# Side-chain replacements in a minibinder against a GCN5-related N-acetyltransferase

The target is a GCN5-related N-acetyltransferase from Hylemonella gracilis.

Target sequence: MPYLTPPTTLNARDLAAVQAQLAQARLPFEDLLPTSMPLFLGVRDSDSGLSRDVTQPGPLIAFAGLESHGVEGLLRSLWVRPDHRGRGLARTLLHAHESQARQLGLNRLVLLTESAADFFQALGYRETDRTALSAQLRASTQFQQLCPASAHCLSKTL

Starting binder: QYYLSLVETANTVWAWVYREDENGNPLQVWVYIDKLTGEKYYNEMSDDPDDELDEEIIDDLFDALEEYIKTGDESVIKEAAEKHGIIFLN

Computed backbone of the complex, before any changes:
């Protein structure tokens, strides 16, 4: 198992890697631009636990994005490399994004998932009626175009 | 031999603790605190599910990270690490 860095902000050069992993995982990626990458946190492989320089990164092992829509945040594009699943990486990325969301003054995080509802519910997310969300969030590309209508909508008050 | 690296982001402070087992596989723990709420978390990552960090070590690191958040004094991190034979890498 590689040494894994704590979650850090991605940059524009990470776009291709993020898009490749999302495409392979059949997750929405078509709306992402290089300017989307600072909205993402990622966990990376390191040769040793001594690396603190995010500008010389190893491969991405996990990542997730956070979009602000009014007072609500949309968690999106959560991905963990298959051979690193079950090691708390997704939970840690959610904690880091929840922390960032509170700093930004958001009062609720929202996500869409087809298959992971139990995971998010264990972390305090609850099934949420899409009509209870802000108009700004419901107008987002994820809700309008990219995620299937059958996806579970979950939210957590911050 | 465990090592500790301090990582600080805008919203979170991390004690990144790690070592190799006898086969060269890394054993690592993230101990971290949300700077706004004070919520404490840790995440252990190991290829050996029986290999985990002593709770006393995690608790001492939480205490040191809380003091670091208040004062900016890295010496409390170093002291907590050295108490448990962990080398602090600044």
């Amino acid at each position: 198992m590689p040494y894994l860095t704590p979650p850090t902000t991605l940059n524009a050069r990470d776009l291709a890697a993020v898009q490749a992993q999302l495409a392979q995982a059949r997750l929405p990626f078509e709306d992402l631009l290089p300017t989307s990458m600072p909205l993402f946190l990622g966990v990376r492989d390191s040769d040793s636990g001594l690396s603190r320089d995010v500008t010389q990164p190893g491969p991405l092992i996990a990542f997730a994005g956070l979009e602000s829509h009014g007072v609500e945040g949309l968690l999106r594009s959560l991905w963990v490399r298959p051979d690193h699943r079950g090691r708390g990486l997704a939970r840690t990325l959610l904690h880091a994004h929840e922390s960032q969301a509170r700093q930004l003054g958001l009062n609720r995080l929202v996500l869409l998932t087809e298959s992971a509802a139990d995971f998010f519910q264990a972390l305090g997310y609850r099934e949420t009626d899409r009509t209870a969300l802000s108009a700004q969030l419901r107008a987002s590309t994820q809700f309008q175009q990219l995620c299937p209508a059958s996806a579970h909508c979950l939210s957590k008050t911050l | 031999q465990y090592y500790l690296s301090l990582v600080e982001t805008a919203n979170t402070v991390w004690a990144w603790v790690y070592r190799e087992d006898e086969n060269g596989n890394p054993l690592q723990v993230w101990v971290y605190i949300d700077k706004l709420t004070g919520e404490k978390y840790y995440n252990e990552m190991s290829d050996d599910p029986d290999d985990e960090l002593d709770e006393e070590i995690i608790d001492d690191l939480f205490d040191a990270l809380e003091e670091y958040i208040k004062t900016g004094d890295e010496s409390v991190i170093k002291e907590a690490a050295e108490k448990h034979g962990i080398i602090f890498l600044n």

All structures here, and all verdicts on whether a replacement strengthens, weakens or preserves binding, are computed rather than measured.

## Y18R

Binder Y18, on strand 2, lies against target Y3 and G49 and hydrogen-bonds to the G49 backbone. What does arginine do in its place?

Result: Predicted binding is stronger, and this mutant becomes the incumbent, the design on which further replacements are made and judged. R18 keeps the same contacts, while binder W16 gains one with target S46. The contacts leave the reason unclear, though the tyrosine ring may fit poorly.

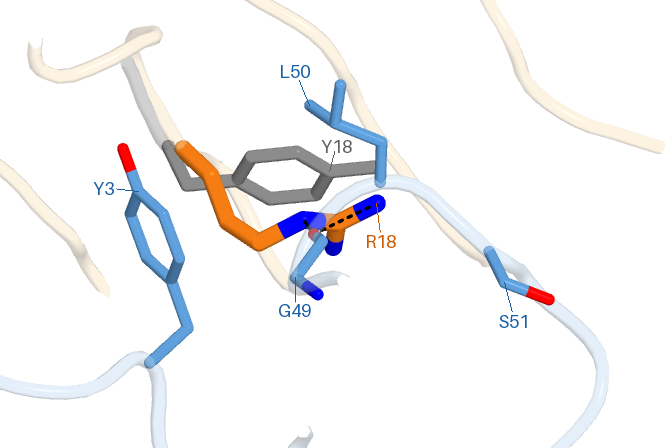
Y18R beside target Y3 and G49, with the old side chain gray, the new one orange and target residues blue. Throughout, dashed lines are the polar contacts of just the one model drawn; the discussion ignores those that don't recur across predictions.

## P26T

On strand 3, binder P26 rests on target M1 and Y3. How does threonine compare?

Result: Computed binding goes up, and P26T is carried forward. T26 stays on target Y3 and hydrogen-bonds to the M1 backbone, while binder D47 settles against M1 and gives up its salt bridge to target R87. Threonine, unlike proline, can donate hydrogen bonds, which probably helps secure the target's N-terminus.

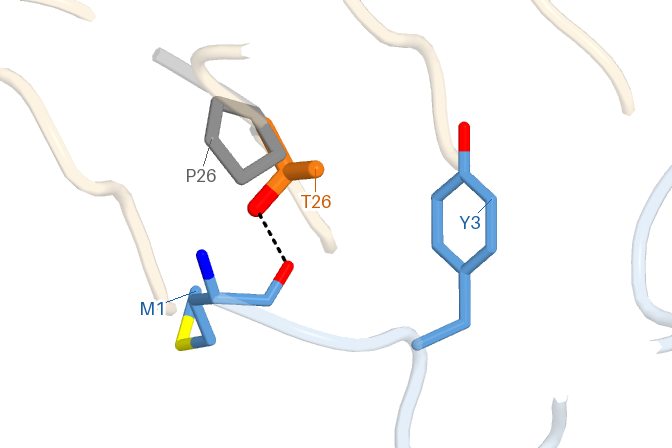
P26T with target M1 and Y3.

## Y3K

The binder's own Y3, on strand 1, touches target L50. What if it becomes lysine?

Result: The replacement is predicted to be neutral, so the incumbent stays. K3 finds no lasting partner, and binder R18 no longer leans on target G49, suggesting that this packing contributes little.

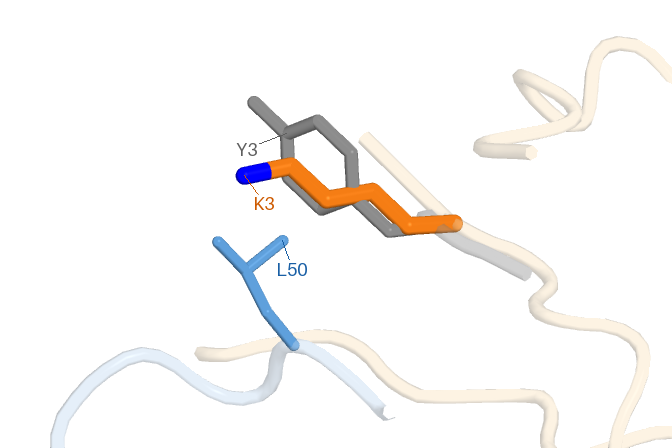
Binder Y3K near target L50.

## L89M

Binder L89, in a loop, also meets target L50. Does methionine make a difference?

Result: Computed binding holds steady, and leucine remains. M89 only grazes target R52, another hint that contact with L50 is dispensable.

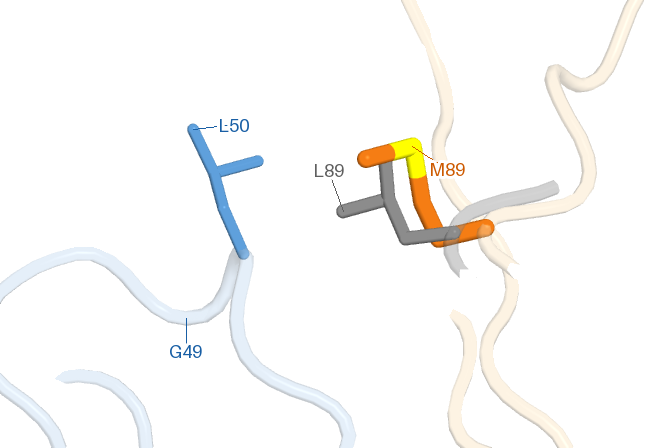
Binder L89M with target G49 and L50.

## N43Y

Binder N43, on strand 4, hydrogen-bonds to the backbone of target R87 and sits against G88. How does a tyrosine mutant fare?

Result: Predicted binding is far weaker, and the incumbent stands. Y43 keeps those contacts and adds packing against R87, but binder Y32 loses its packing with target H95, as does binder M45 with R87. The large ring may crowd the target loop and unseat neighbouring contacts.

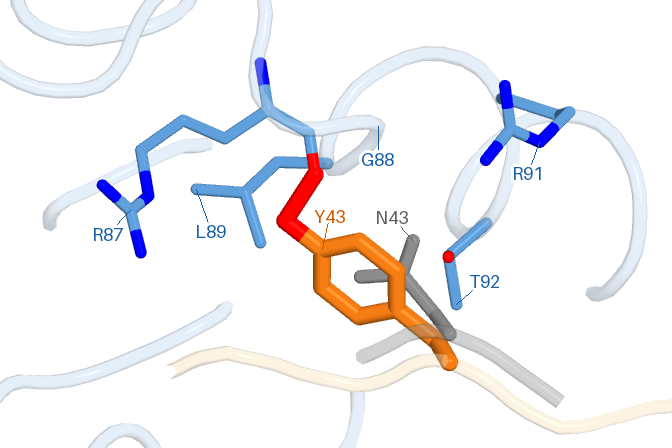
N43Y among target R87, G88 and R91.

## D34Y

On strand 3, binder D34 touches and hydrogen-bonds to target S99 and forms a salt bridge with R102. What follows from tyrosine here?

Result: Computed binding goes down, so aspartate is kept. Y34 lies along target H95, A96 and S99 and bonds to the A96 backbone, with several contacts shifting elsewhere. The added packing apparently cannot make up for the lost charge pairing and S99 hydrogen bond.

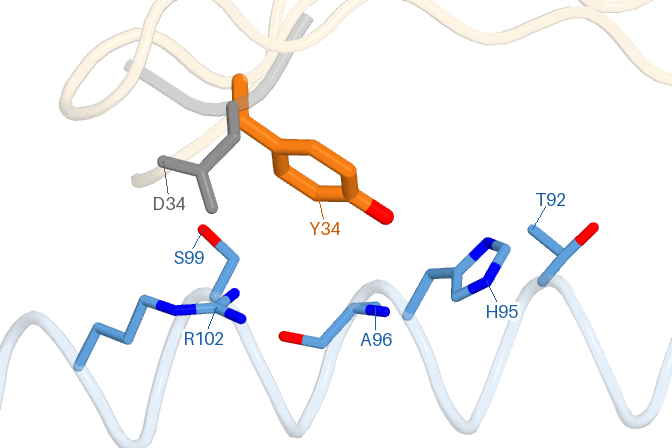
D34Y facing target H95, A96, S99 and R102.

## F88L

Binder F88 is a loop residue without a persistent target contact. What effect does leucine have?

Result: Predicted binding is essentially unchanged, and the mutant is set aside. L88 likewise finds no partner, and binder V7 loses touch with target P6 at no evident cost.

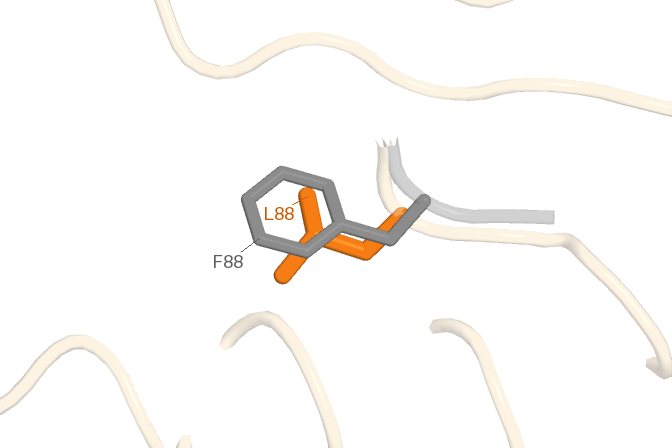
F88L, with no target residue near enough to draw.

## D47Y

Binder D47, in a loop, rests against target M1 and hydrogen-bonds to its backbone. What happens with tyrosine?

Result: This replacement is predicted to be deleterious and is dropped. Y47 merely brushes M1, and binder M45 loses that residue too. A short polar side chain seems better suited to holding the end of the target chain.

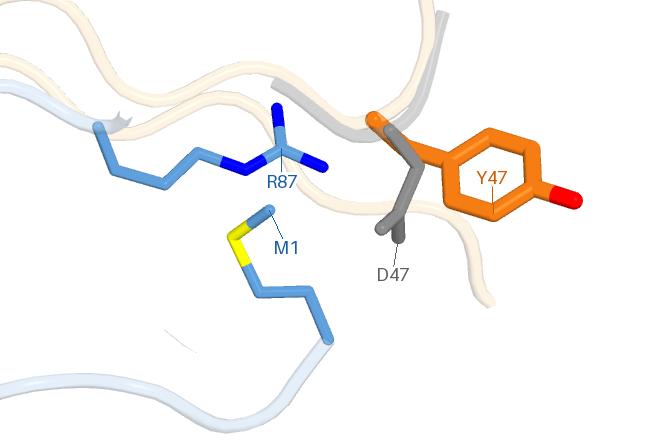
D47Y beside target M1 and R87.

## T26W

The incumbent's T26 bonds to the backbone of target M1 and contacts target Y3. How does tryptophan perform at this strand 3 position?

Result: Predicted binding is weaker, so threonine stays. W26 lies against target M1 and R87 without the hydrogen bond, and binder M45 and D47 both lose hold of M1. The bulky indole probably disrupts the arrangement around the target's N-terminus.

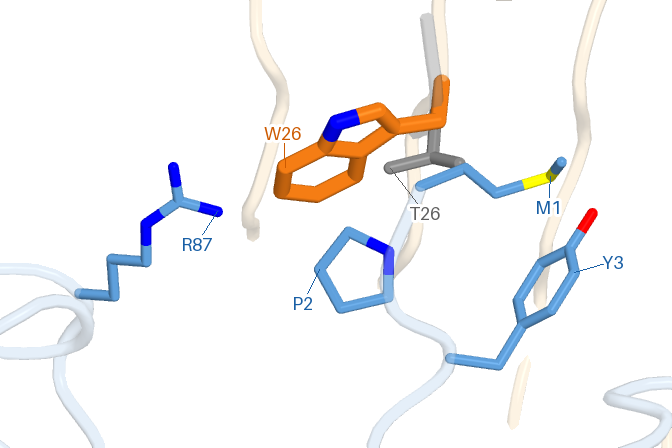
T26W with target M1, P2, Y3 and R87.

## A10D

Binder A10, in a loop, only just reaches target Q103. What does the negative charge of aspartate do?

Result: Computed binding stays level, and the incumbent is retained. D10 remains marginal to the interface. Hydrogen bonds appear from binder N11 to target S99 and from the backbone of binder S46 to target R87, evidently without net benefit.

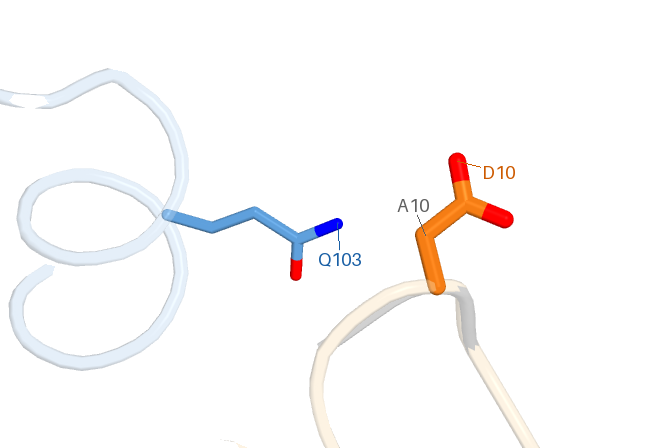
A10D near target Q103.

## N11G

In the same loop, binder N11 contacts target S99, Q100 and Q103. What happens when glycine removes the side chain?

Result: The replacement is predicted to be beneficial and joins Y18R and P26T in the incumbent. G11 only skims target S99 and Q103. Binder T9 now meets target T8 and binder W14 reaches target A96, while binder V7 and R18 lose packing with target P6 and G49, respectively. Glycine may ease the turn and let the adjoining strands seat better.

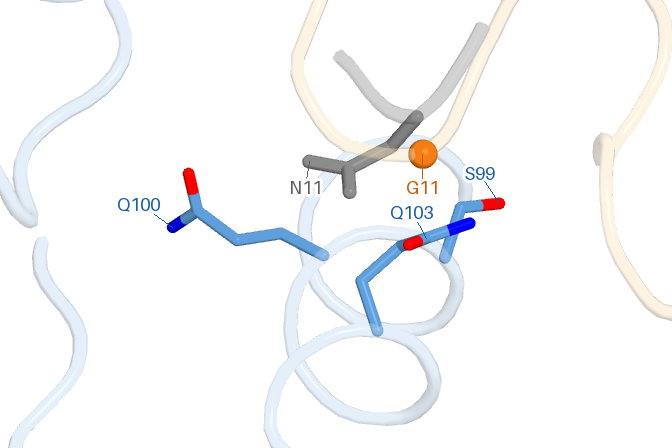
N11G opposite target S99, Q100 and Q103.

## N43L

In this incumbent, binder N43 touches target G88 and hydrogen-bonds to R91 and the R87 backbone. How does nonpolar leucine compare?

Result: Predicted binding is about the same, and asparagine stays. L43 keeps only the G88 contact; binder Y32 gains a hydrogen bond to target T92, and binder M45 leaves R87. Taken with N43Y, this suggests that size matters more here than hydrogen bonding.

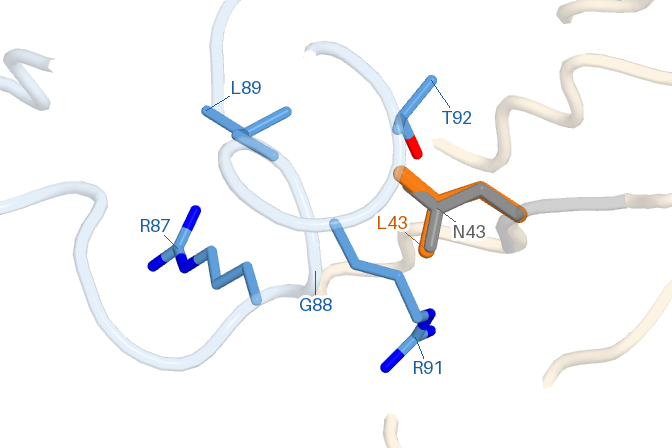
N43L among target R87, G88, R91 and T92.

## Y32N

Binder Y32, on strand 3, covers target T92 and H95 and hydrogen-bonds to the histidine. What comes of shortening it to asparagine?

Result: Computed binding scarcely moves, leaving the incumbent in place. N32 has no stable target contact, so the tyrosine seems to contribute less than its contacts imply.

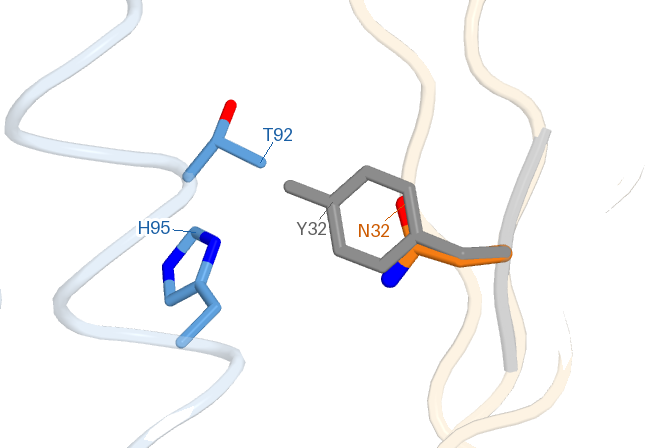
Y32N with target T92 and H95.

## R18L

Binder R18 lies against target Y3 and bonds to the G49 backbone. What does leucine do at this strand 2 site?

Result: The replacement is predicted to be neutral and is not adopted. L18 still touches target Y3 but lacks the hydrogen bond, so neither that bond nor the positive charge appears essential.

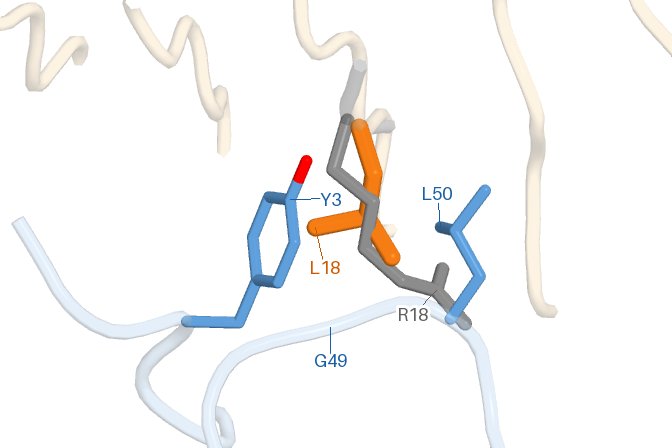
R18L beside target Y3, G49 and L50.

## Q28L

On strand 3, binder Q28 contacts target Y3 and hydrogen-bonds to the backbone at P2 and L4. How does a leucine mutant behave?

Result: Predicted binding is comparable, and glutamine is retained. L28 rests on target L4, and the backbone of binder R19 loses its bond to target Y3. Binder V7, T26 and M45 gain packing with target P6, M1 and L89, respectively, which may offset the lost polar contacts.

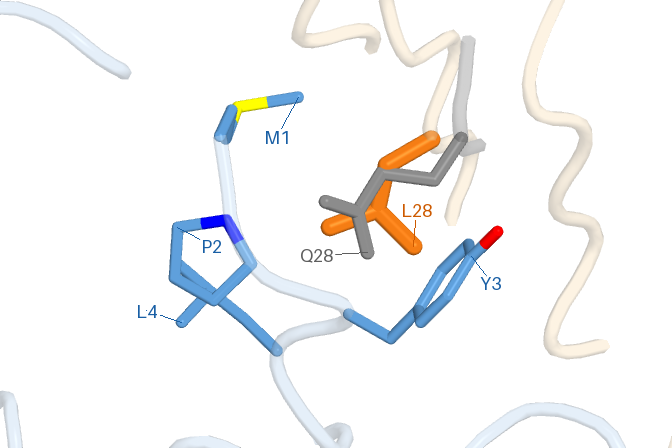
Q28L along target M1, P2, Y3 and L4.

## R18N

Binder R18 still touches target Y3 and bonds to the G49 backbone. What about the shorter, uncharged asparagine?

Result: Computed binding is much as before, so arginine remains. N18 keeps contact with target Y3, although binder W16, R19 and E20 lose theirs. With arginine, leucine and asparagine faring alike, the earlier gain may owe more to removing tyrosine than to adding arginine.

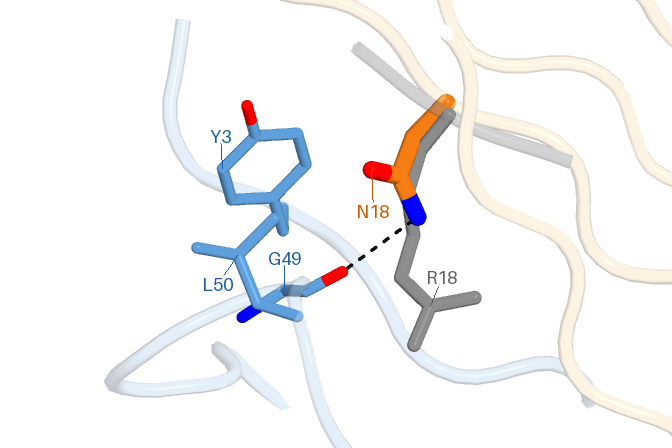
R18N beside target Y3, G49 and L50.

## A10G

Binder A10, now next to G11, makes glancing contact with target Q100 and Q103. What does another glycine do to this loop?

Result: The effect is predicted to be neutral, and the incumbent stands. G10 makes the same faint contacts, while binder T9 gains a hydrogen bond to the backbone of target P7. The loop may already have all the freedom it needs.

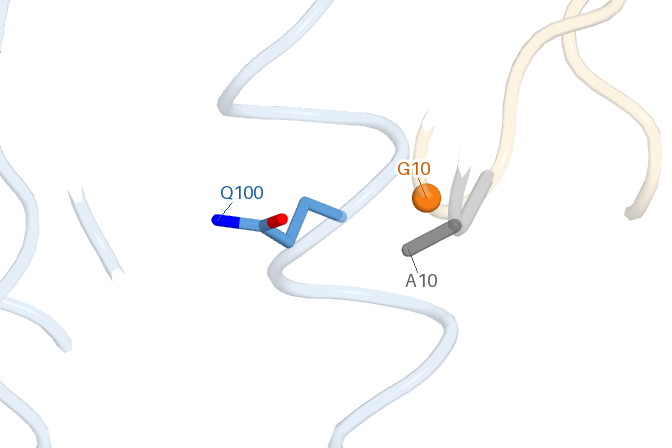
A10G near target Q100.

## The best design and what this target wants

The best design combines Y18R, P26T and N11G. Its predicted binding is far stronger than that of the starting binder, and its interface is modelled with confidence.

Final binder: QYYLSLVETAGTVWAWVRREDENGNTLQVWVYIDKLTGEKYYNEMSDDPDDELDEEIIDDLFDALEEYIKTGDESVIKEAAEKHGIIFLN

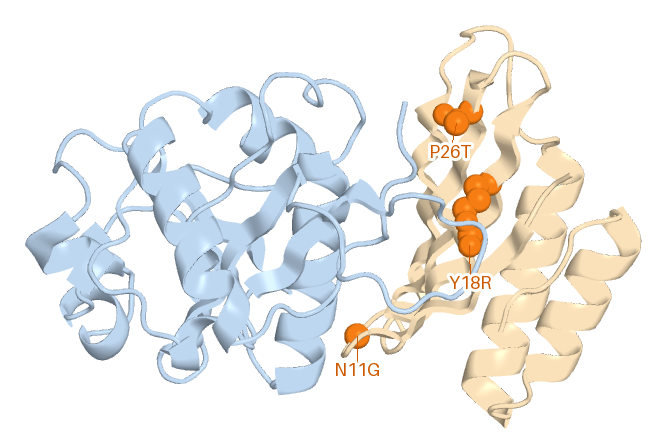
The final complex, with the target pale blue, the binder pale orange and side chains that differ from the start as orange spheres.

The predictions favor a binder sheet that spans the target's N-terminal segment and the helix bearing T92 to Q103. At its centre, binder W14, W16 and W30 surround target P6 and contact nearby residues, with W14 and W30 also reaching T92. These large aromatics look like the core of the interface, although no mutant tests them.

Around them, the predictions favor compact polar side chains: binder T26 and D47 to hold the backbone of target M1, and binder D34 to pair with target S99 and R102. They prefer glycine to asparagine at binder position 11. Position 18 accepts arginine, leucine or asparagine against target Y3, and position 43 takes a mid-sized residue, polar or not. The replacements tried at binder positions 3, 10, 28, 32, 88 and 89 leave computed binding about the same.

What the predictions disfavor is aromatic bulk at several sites around the core: tyrosine at binder positions 18, 34 and 47, tryptophan at 26 and, above all, tyrosine at 43.